Shaping a minibinder against a bacterial polyketide cyclase family protein

The binder covered a largely hydrophobic helical surface, rich in phenylalanine and methionine, along with a short piece of strand and neighbouring loops. This surface belonged to the target, a bacterial protein of the polyketide cyclase / dehydrase and lipid transport family.

Target sequence: MSIQFEVERTAKVNQQDAYHALLDIDHAENWMQGLVKMQRLDEGPMKVGSEWHETRKMYGAKATEHFEVIQLDEPNKIVLRCDGTKGTTGKGEYIYTCIIAPGDDTTQTKISLHGEINKLTGFTKFFGKMMAGTFKKACAKDLDKLIDYLEK

Starting binder, a helical design of 94 residues: SEEEEDQEMADDFMREVDASSTPTLIRDIKAFARGIEEFAKLIEARERGETVKLEDEGGFIQMYNLKSLYAMKRLARIVLALLLERYRERKLRS

Predicted starting complex, target first:
Amino acid sequence: MSIQFEVERTAKVNQQDAYHALLDIDHAENWMQGLVKMQRLDEGPMKVGSEWHETRKMYGAKATEHFEVIQLDEPNKIVLRCDGTKGTTGKGEYIYTCIIAPGDDTTQTKISLHGEINKLTGFTKFFGKMMAGTFKKACAKDLDKLIDYLEK
Amino acid sequence: SEEEEDQEMADDFMREVDASSTPTLIRDIKAFARGIEEFAKLIEARERGETVKLEDEGGFIQMYNLKSLYAMKRLARIVLALLLERYRERKLRS
Repeated sequence: MSIQFEVERTAKVNQQDAYHALLDIDHAENWMQGLVKMQRLDEGPMKVGSEWHETRKMYGAKATEHFEVIQLDEPNKIVLRCDGTKGTTGKGEYIYTCIIAPGDDTTQTKISLHGEINKLTGFTKFFGKMMAGTFKKACAKDLDKLIDYLEK
Repeated sequence: SEEEEDQEMADDFMREVDASSTPTLIRDIKAFARGIEEFAKLIEARERGETVKLEDEGGFIQMYNLKSLYAMKRLARIVLALLLERYRERKLRS
């Protein structure tokens, strides 16, 4: 079984603005907590196969992770893959699925983030399960800050 | 409570271990022993305000705060003790 978590929020913005802000990694410093650096690895508009390195600082330590866009369904869905073997974590596969749907009325958008952690074994799987709440909490903070950024 | 949730996770893990092969159990024992060593190195370095080079399991654990590292080290020791007990039991049966 994979390790999973989900966070959901409603924002007073349209779907397109939410979709584009999530992919606008050049301005992610406005909402991503602890962001030190974003380094895009490909060129052009964001597309399936686009990749970047994302460096954050937490608890005095820097961690760099590799991200790839594996699915886009504008403006409804974004799926990202973080290959832990290519980053500071060293292990695991992290699939982040963001669903962007109309809220209760046309002025609102519901943003749902689902995280899935795969390819962990033994020690790492045990502690990965234990720390899923920490990952969820971190994602929730970023999402709250994104909403604050968007609703300006 | 957090301790009750941690105990349930340890119990669930040990059920998977009890269904696993002895080579897998040995690999888990080694991984937990290495992980405990990495926790200790990281905790000691952070208490002194220093950095440390970590290997093996260290990349995974270095992202956690000091309080969490202490809790994780304690839990890893509990699980290692359970794994060793299982290994001893399997050895006595053979």

Every structure and binding outcome described here was computed, and none was measured.

In the starting model, the binder's M9, F13, F32, F39, M72, L75, A76 and V79 gathered around the target helix carrying F123, F126, F127 and M130. The binder's F60 made a backbone hydrogen bond with target T89, while its E16 and E57 formed salt bridges with target K125 and K91. Each step below altered the current lead, meaning the best design so far, and was judged against it.

The first replacement, M63E, was expected to hurt. In binder helix 3, the methionine had rested against the target's M58, but with glutamate the complex could not be modelled reliably. A charged group was probably a poor substitute at this nonpolar contact, and methionine stayed.

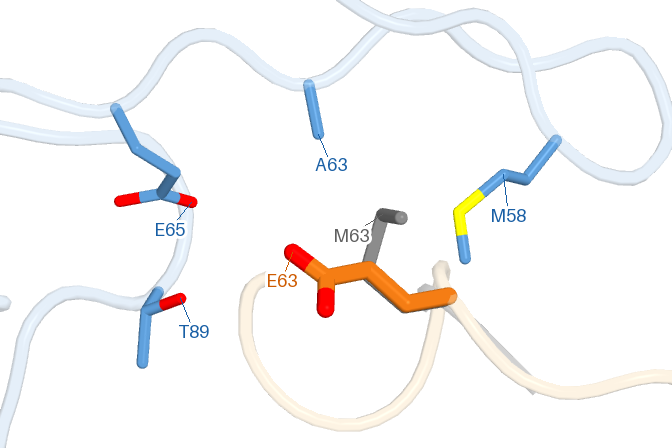
M63E beside target M58, A63, E65 and T89, with the old side chain in gray, the new one in orange and target residues in blue. Throughout, dashed lines are the polar contacts of just the one model drawn; the text counts only contacts that most of the models share.

With D28A, the modelled interaction became much weaker. The aspartate, in binder helix 2, had only grazed target G122, yet the variant had no dependable placement on the target. So faint a contact did not explain so large a loss. The replacement was dropped.

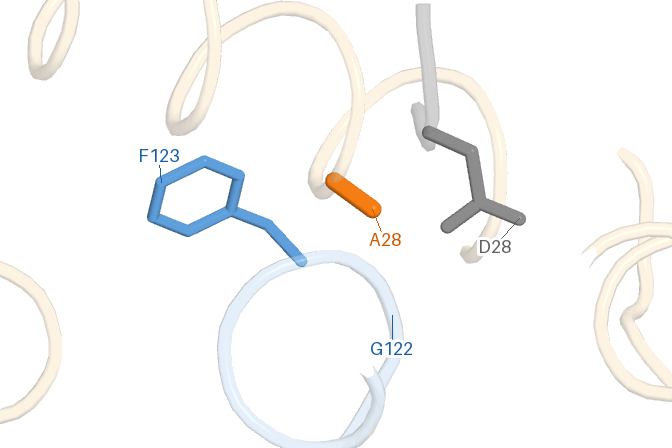
D28A, laid onto the earlier design's pose, near target G122 and F123.

R46L, farther along helix 2, weakened the modelled interaction. Arginine had brushed the target's Y59 and A61, and the leucine variant's binding arrangement was uncertain. This edge of the site may have suited a long side chain with a polar tip. The starting design remained the current lead.

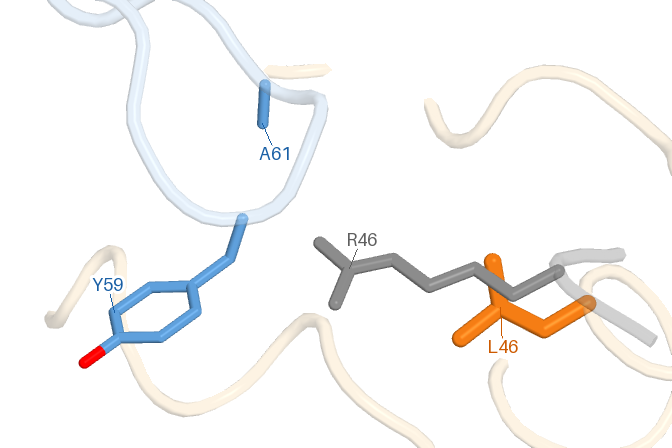
R46L near target Y59 and A61.

G58F, in the binder loop before helix 3, made the modelled interaction much stronger. Glycine had made no lasting contact, whereas phenylalanine lay against target F123. The binder's neighbouring E57 left F123 and packed against target K91. The new ring probably gave an exposed aromatic group a better partner than glutamate had been. This variant became the current lead.

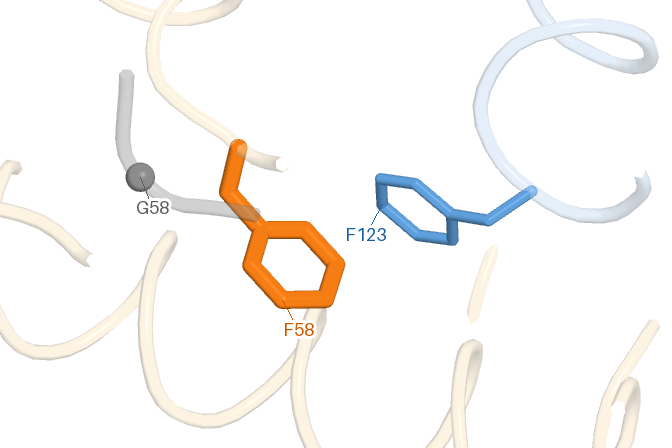
G58F beside target F123.

The next step, A10I + A71R, was expected to help. In binder helix 1, isoleucine turned alanine's marginal contact with target F126 into real packing. In helix 4, arginine reached target M130, where alanine had no consistent partner. The binder's M9 also gained target F127, and its F60 settled against target T89. Longer side chains plausibly filled gaps, though neither replacement could be credited alone. Both were carried forward.

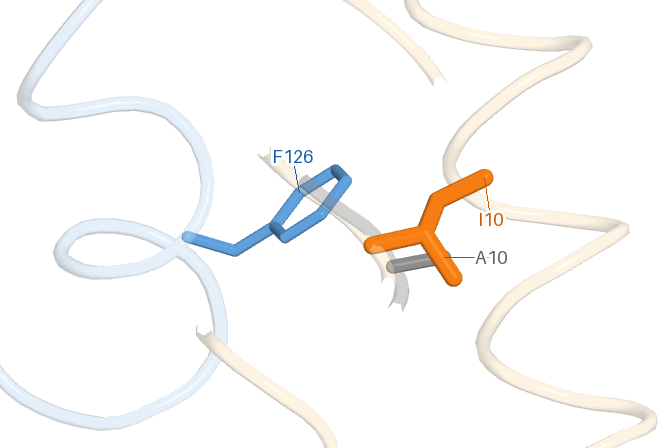
A10I beside target F126.

Y64F strengthened the modelled interaction. In the current lead, this tyrosine in the loop after helix 3 had touched target M130 and T134 and hydrogen-bonded to the latter. Phenylalanine instead sat against target M130 and M131, while the binder's M9 lost target F127. A wholly nonpolar ring beside the methionines was apparently worth more than the hydrogen bond, perhaps because a hydroxyl must give up water to enter an interface. F64 joined the current lead.

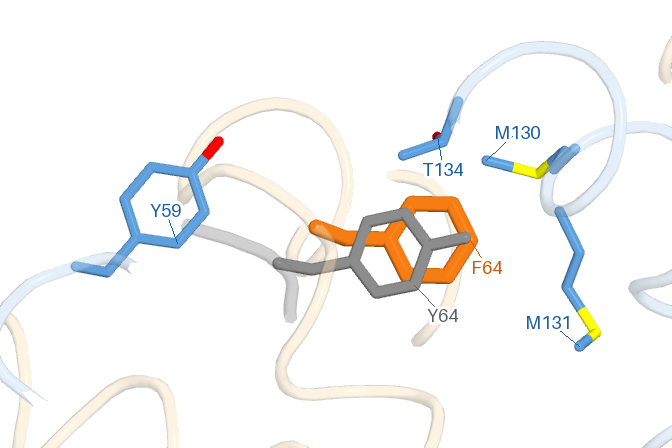
Y64F among target Y59, M130, M131 and T134.

A31W, in binder helix 2, left the modelled interaction essentially unchanged. Alanine had scarcely reached target F123, and tryptophan packed against it. With the binder's F32, F39 and F58 already around that ring, there may have been little left to gain. Alanine was retained.

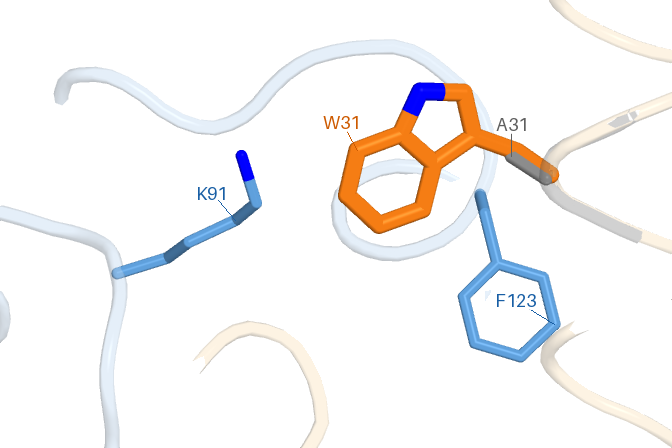
A31W near target K91 and F123.

The modelled interaction grew weaker with N65W, in the loop after helix 3. Like asparagine, tryptophan leaned on target Y59, and it added a backbone hydrogen bond to that residue. These contacts did not account for the decline, although the bulky ring may have been awkward in the loop. It was not kept.

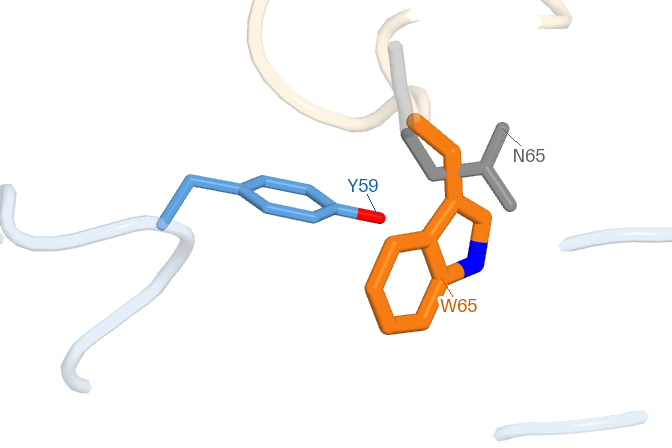
N65W beside target Y59.

At the same position, N65D was expected to make little difference. Aspartate preserved the contact with target Y59, and the binder's E57 formed a salt bridge with target K91. Together with the previous step, this suggested that size mattered more than charge here. The current lead kept asparagine.

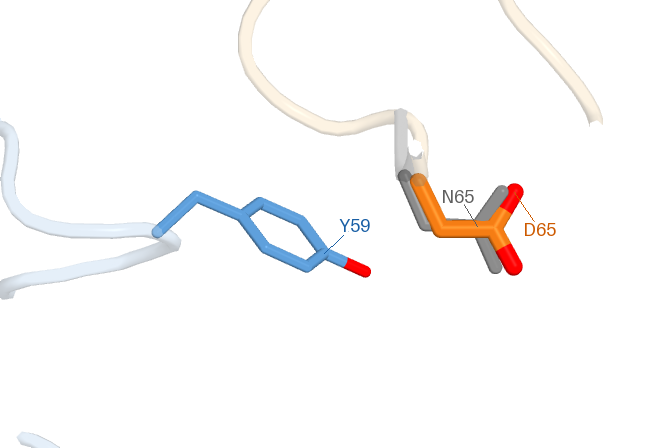
N65D beside target Y59.

After F58Y, the modelled interaction held about level. Either ring packed against target F123 from this binder loop, suggesting that the aromatic surface was the useful feature and the hydroxyl was merely tolerated. Phenylalanine stayed.

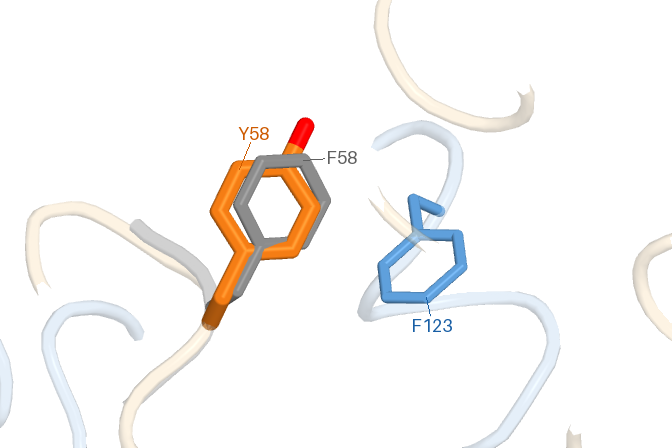
F58Y beside target F123.

T22D + G35L, both in binder helix 2, was expected to hurt. Position 22 had no stable target contact in either form. Leucine at 35 reached target F123 and F127, where glycine had only skimmed F123. The binder's M9 gained target F127 and its A31 gained target F123, but its F39 lost F123. Leucine may have crowded out an established contact, though an effect of the aspartate could not be excluded. Neither was adopted.

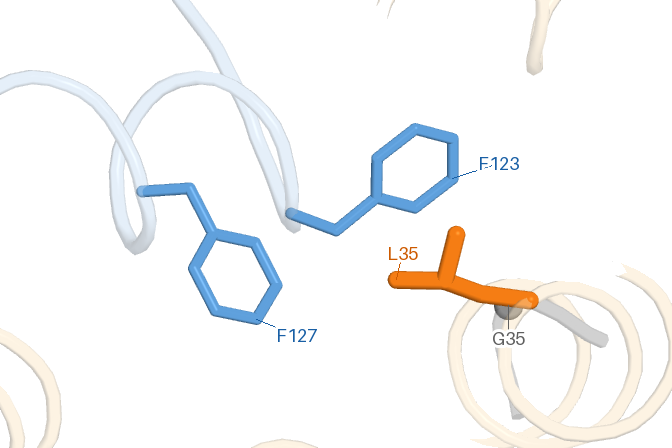
G35L near target F123 and F127.

E8D, in helix 1, had no appreciable effect on the modelled interaction. Glutamate had made a glancing contact with target K129 that the shorter aspartate did not sustain, and the salt bridge between binder E57 and target K91 appeared. The lost contact probably contributed little. The current lead was unchanged.

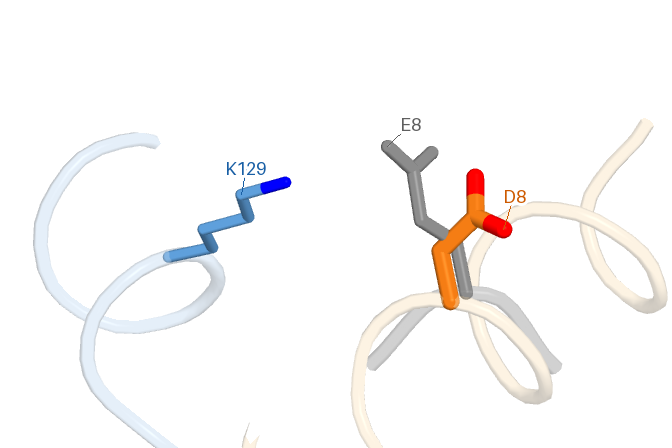
E8D near target K129.

R71K, in helix 4, was expected neither to help nor to hurt. Lysine did not maintain arginine's packing against target M130, while binder E57 again paired with target K91. The arginine contact therefore looked dispensable, although this did not establish which half of A10I + A71R had mattered. Arginine remained.

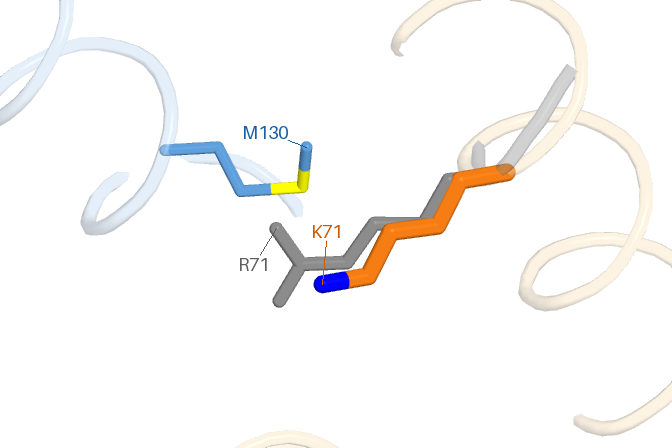
R71K near target M130.

Q62L, in binder helix 3, greatly weakened the modelled interaction. Glutamine had lightly touched target M58, Y59 and T88. Leucine packed against target A61 instead, and the binder's R46 gained a hydrogen bond to the backbone of target Y59. The contacts gave no clear reason for a loss of this size, but a polar amide may have suited the space between the target loops. Glutamine was kept.

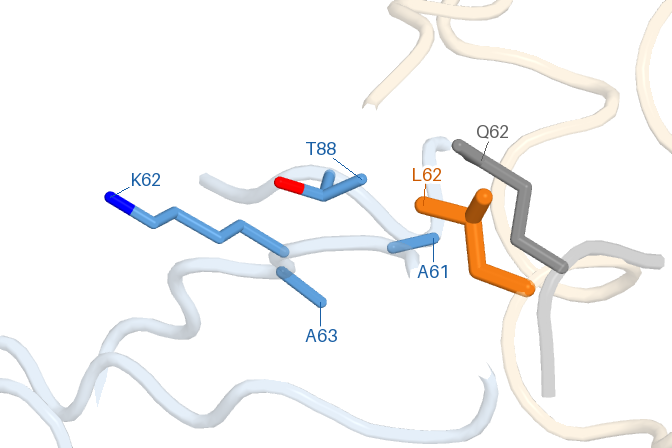
Q62L near target A61, K62, A63 and T88.

Combining E8W + R46Y gave a weaker modelled interaction. In helix 1, tryptophan lay along target K129, which glutamate had hardly reached. In helix 2, tyrosine rested on target Y59, as arginine by then did in the current lead. The binder's T51 lost target A61. The decline could not be assigned to either replacement, though it was consistent with the earlier preference for arginine at 46. Both were set aside.

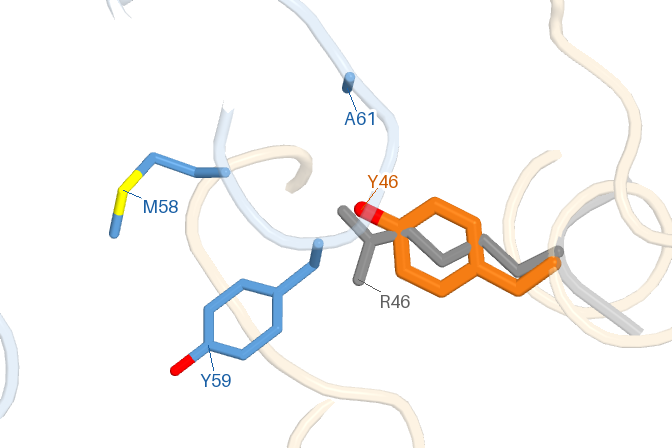
R46Y near target M58, Y59 and A61.

With D56N + N65D, in the loops flanking helix 3, the modelled interaction stayed much the same. Aspartate at 56 had been at the fringe of target T88, T89 and G90, and asparagine still grazed the last two. Position 65 continued to touch target Y59. These swaps preserved shape and net charge, which may explain why they were tolerated. Neither was carried forward.

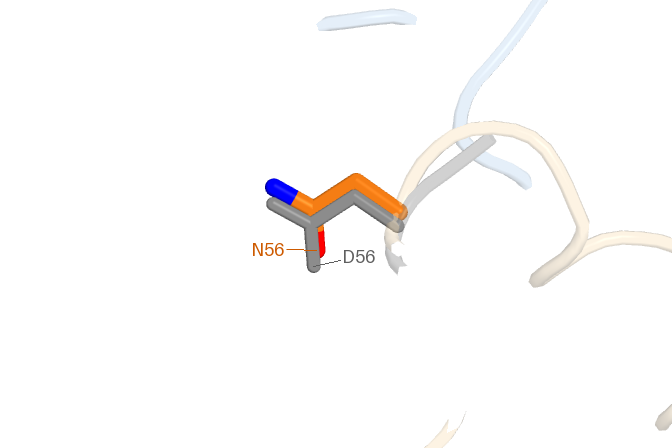
D56N, with no target residue close enough to be drawn.

F13S + M72W was expected to hurt severely. In helix 1, F13 had covered target G122 and F126, and in helix 4, M72 had fitted against target F127 and M130. The variant yielded no trustworthy model of the complex. Serine may have left a hollow, or the rigid tryptophan may not have fitted where methionine could bend, but their effects could not be separated. The pair was rejected.

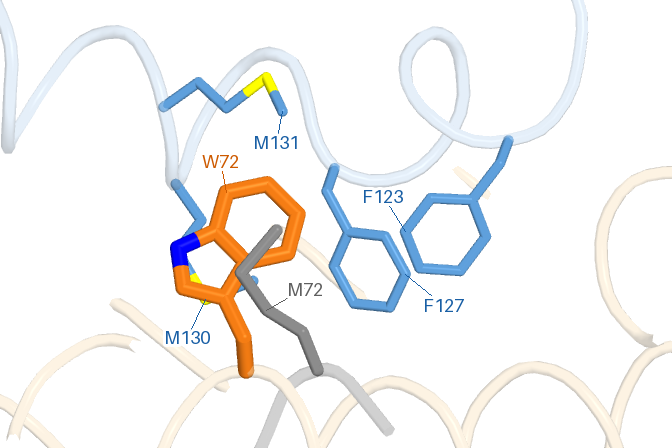
M72W among target F123, F127, M130 and M131.

The best design overall carried A10I + G58F + Y64F + A71R. Its interface was confidently predicted, and its modelled interaction was much stronger than that of the starting binder.

Final sequence: SEEEEDQEMIDDFMREVDASSTPTLIRDIKAFARGIEEFAKLIEARERGETVKLEDEFGFIQMFNLKSLYRMKRLARIVLALLLERYRERKLRS

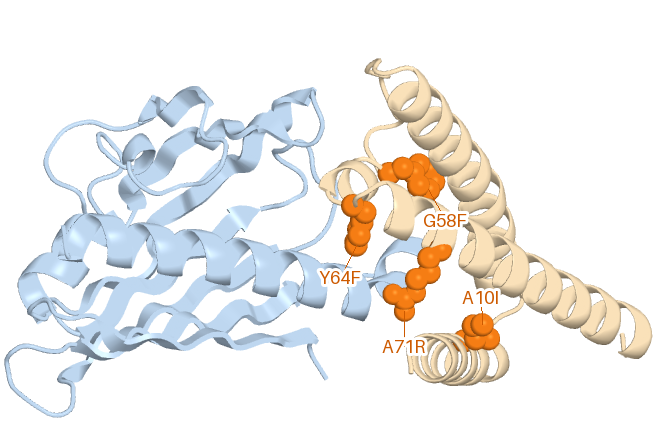
The whole final complex, with the target in pale blue, the binder in pale orange and side chains that differ from the start as orange spheres.

Taken together, the predictions favored a close hydrophobic fit around the target helix. The binder's M9, I10, F13, F32, L75 and V79 surrounded target F126, while its F39, F60 and M72 covered target F127. The clearest preferences were for an aromatic ring at binder position 58, either phenylalanine or tyrosine, against target F123, and for phenylalanine over tyrosine at 64, against target M130 and M131. The binder's I10 and R71 were favored as a pair, with lysine about as acceptable at 71. The best model also retained the salt bridge from binder E16 to target K125 and the backbone hydrogen bond from binder F60 to target T89.

Elsewhere on the binder, the predictions favored keeping M63, a small polar residue at 65, and D28, R46 and Q62, even where their contacts looked slight. They argued against glutamate at 63, alanine at 28, leucine at 46 or 62 and tryptophan at 65, and against the pairs T22D + G35L, E8W + R46Y and F13S + M72W. Added bulk seemed most useful where it covered open hydrophobic surface on the target, and a new contact alone did not guarantee a stronger modelled interaction.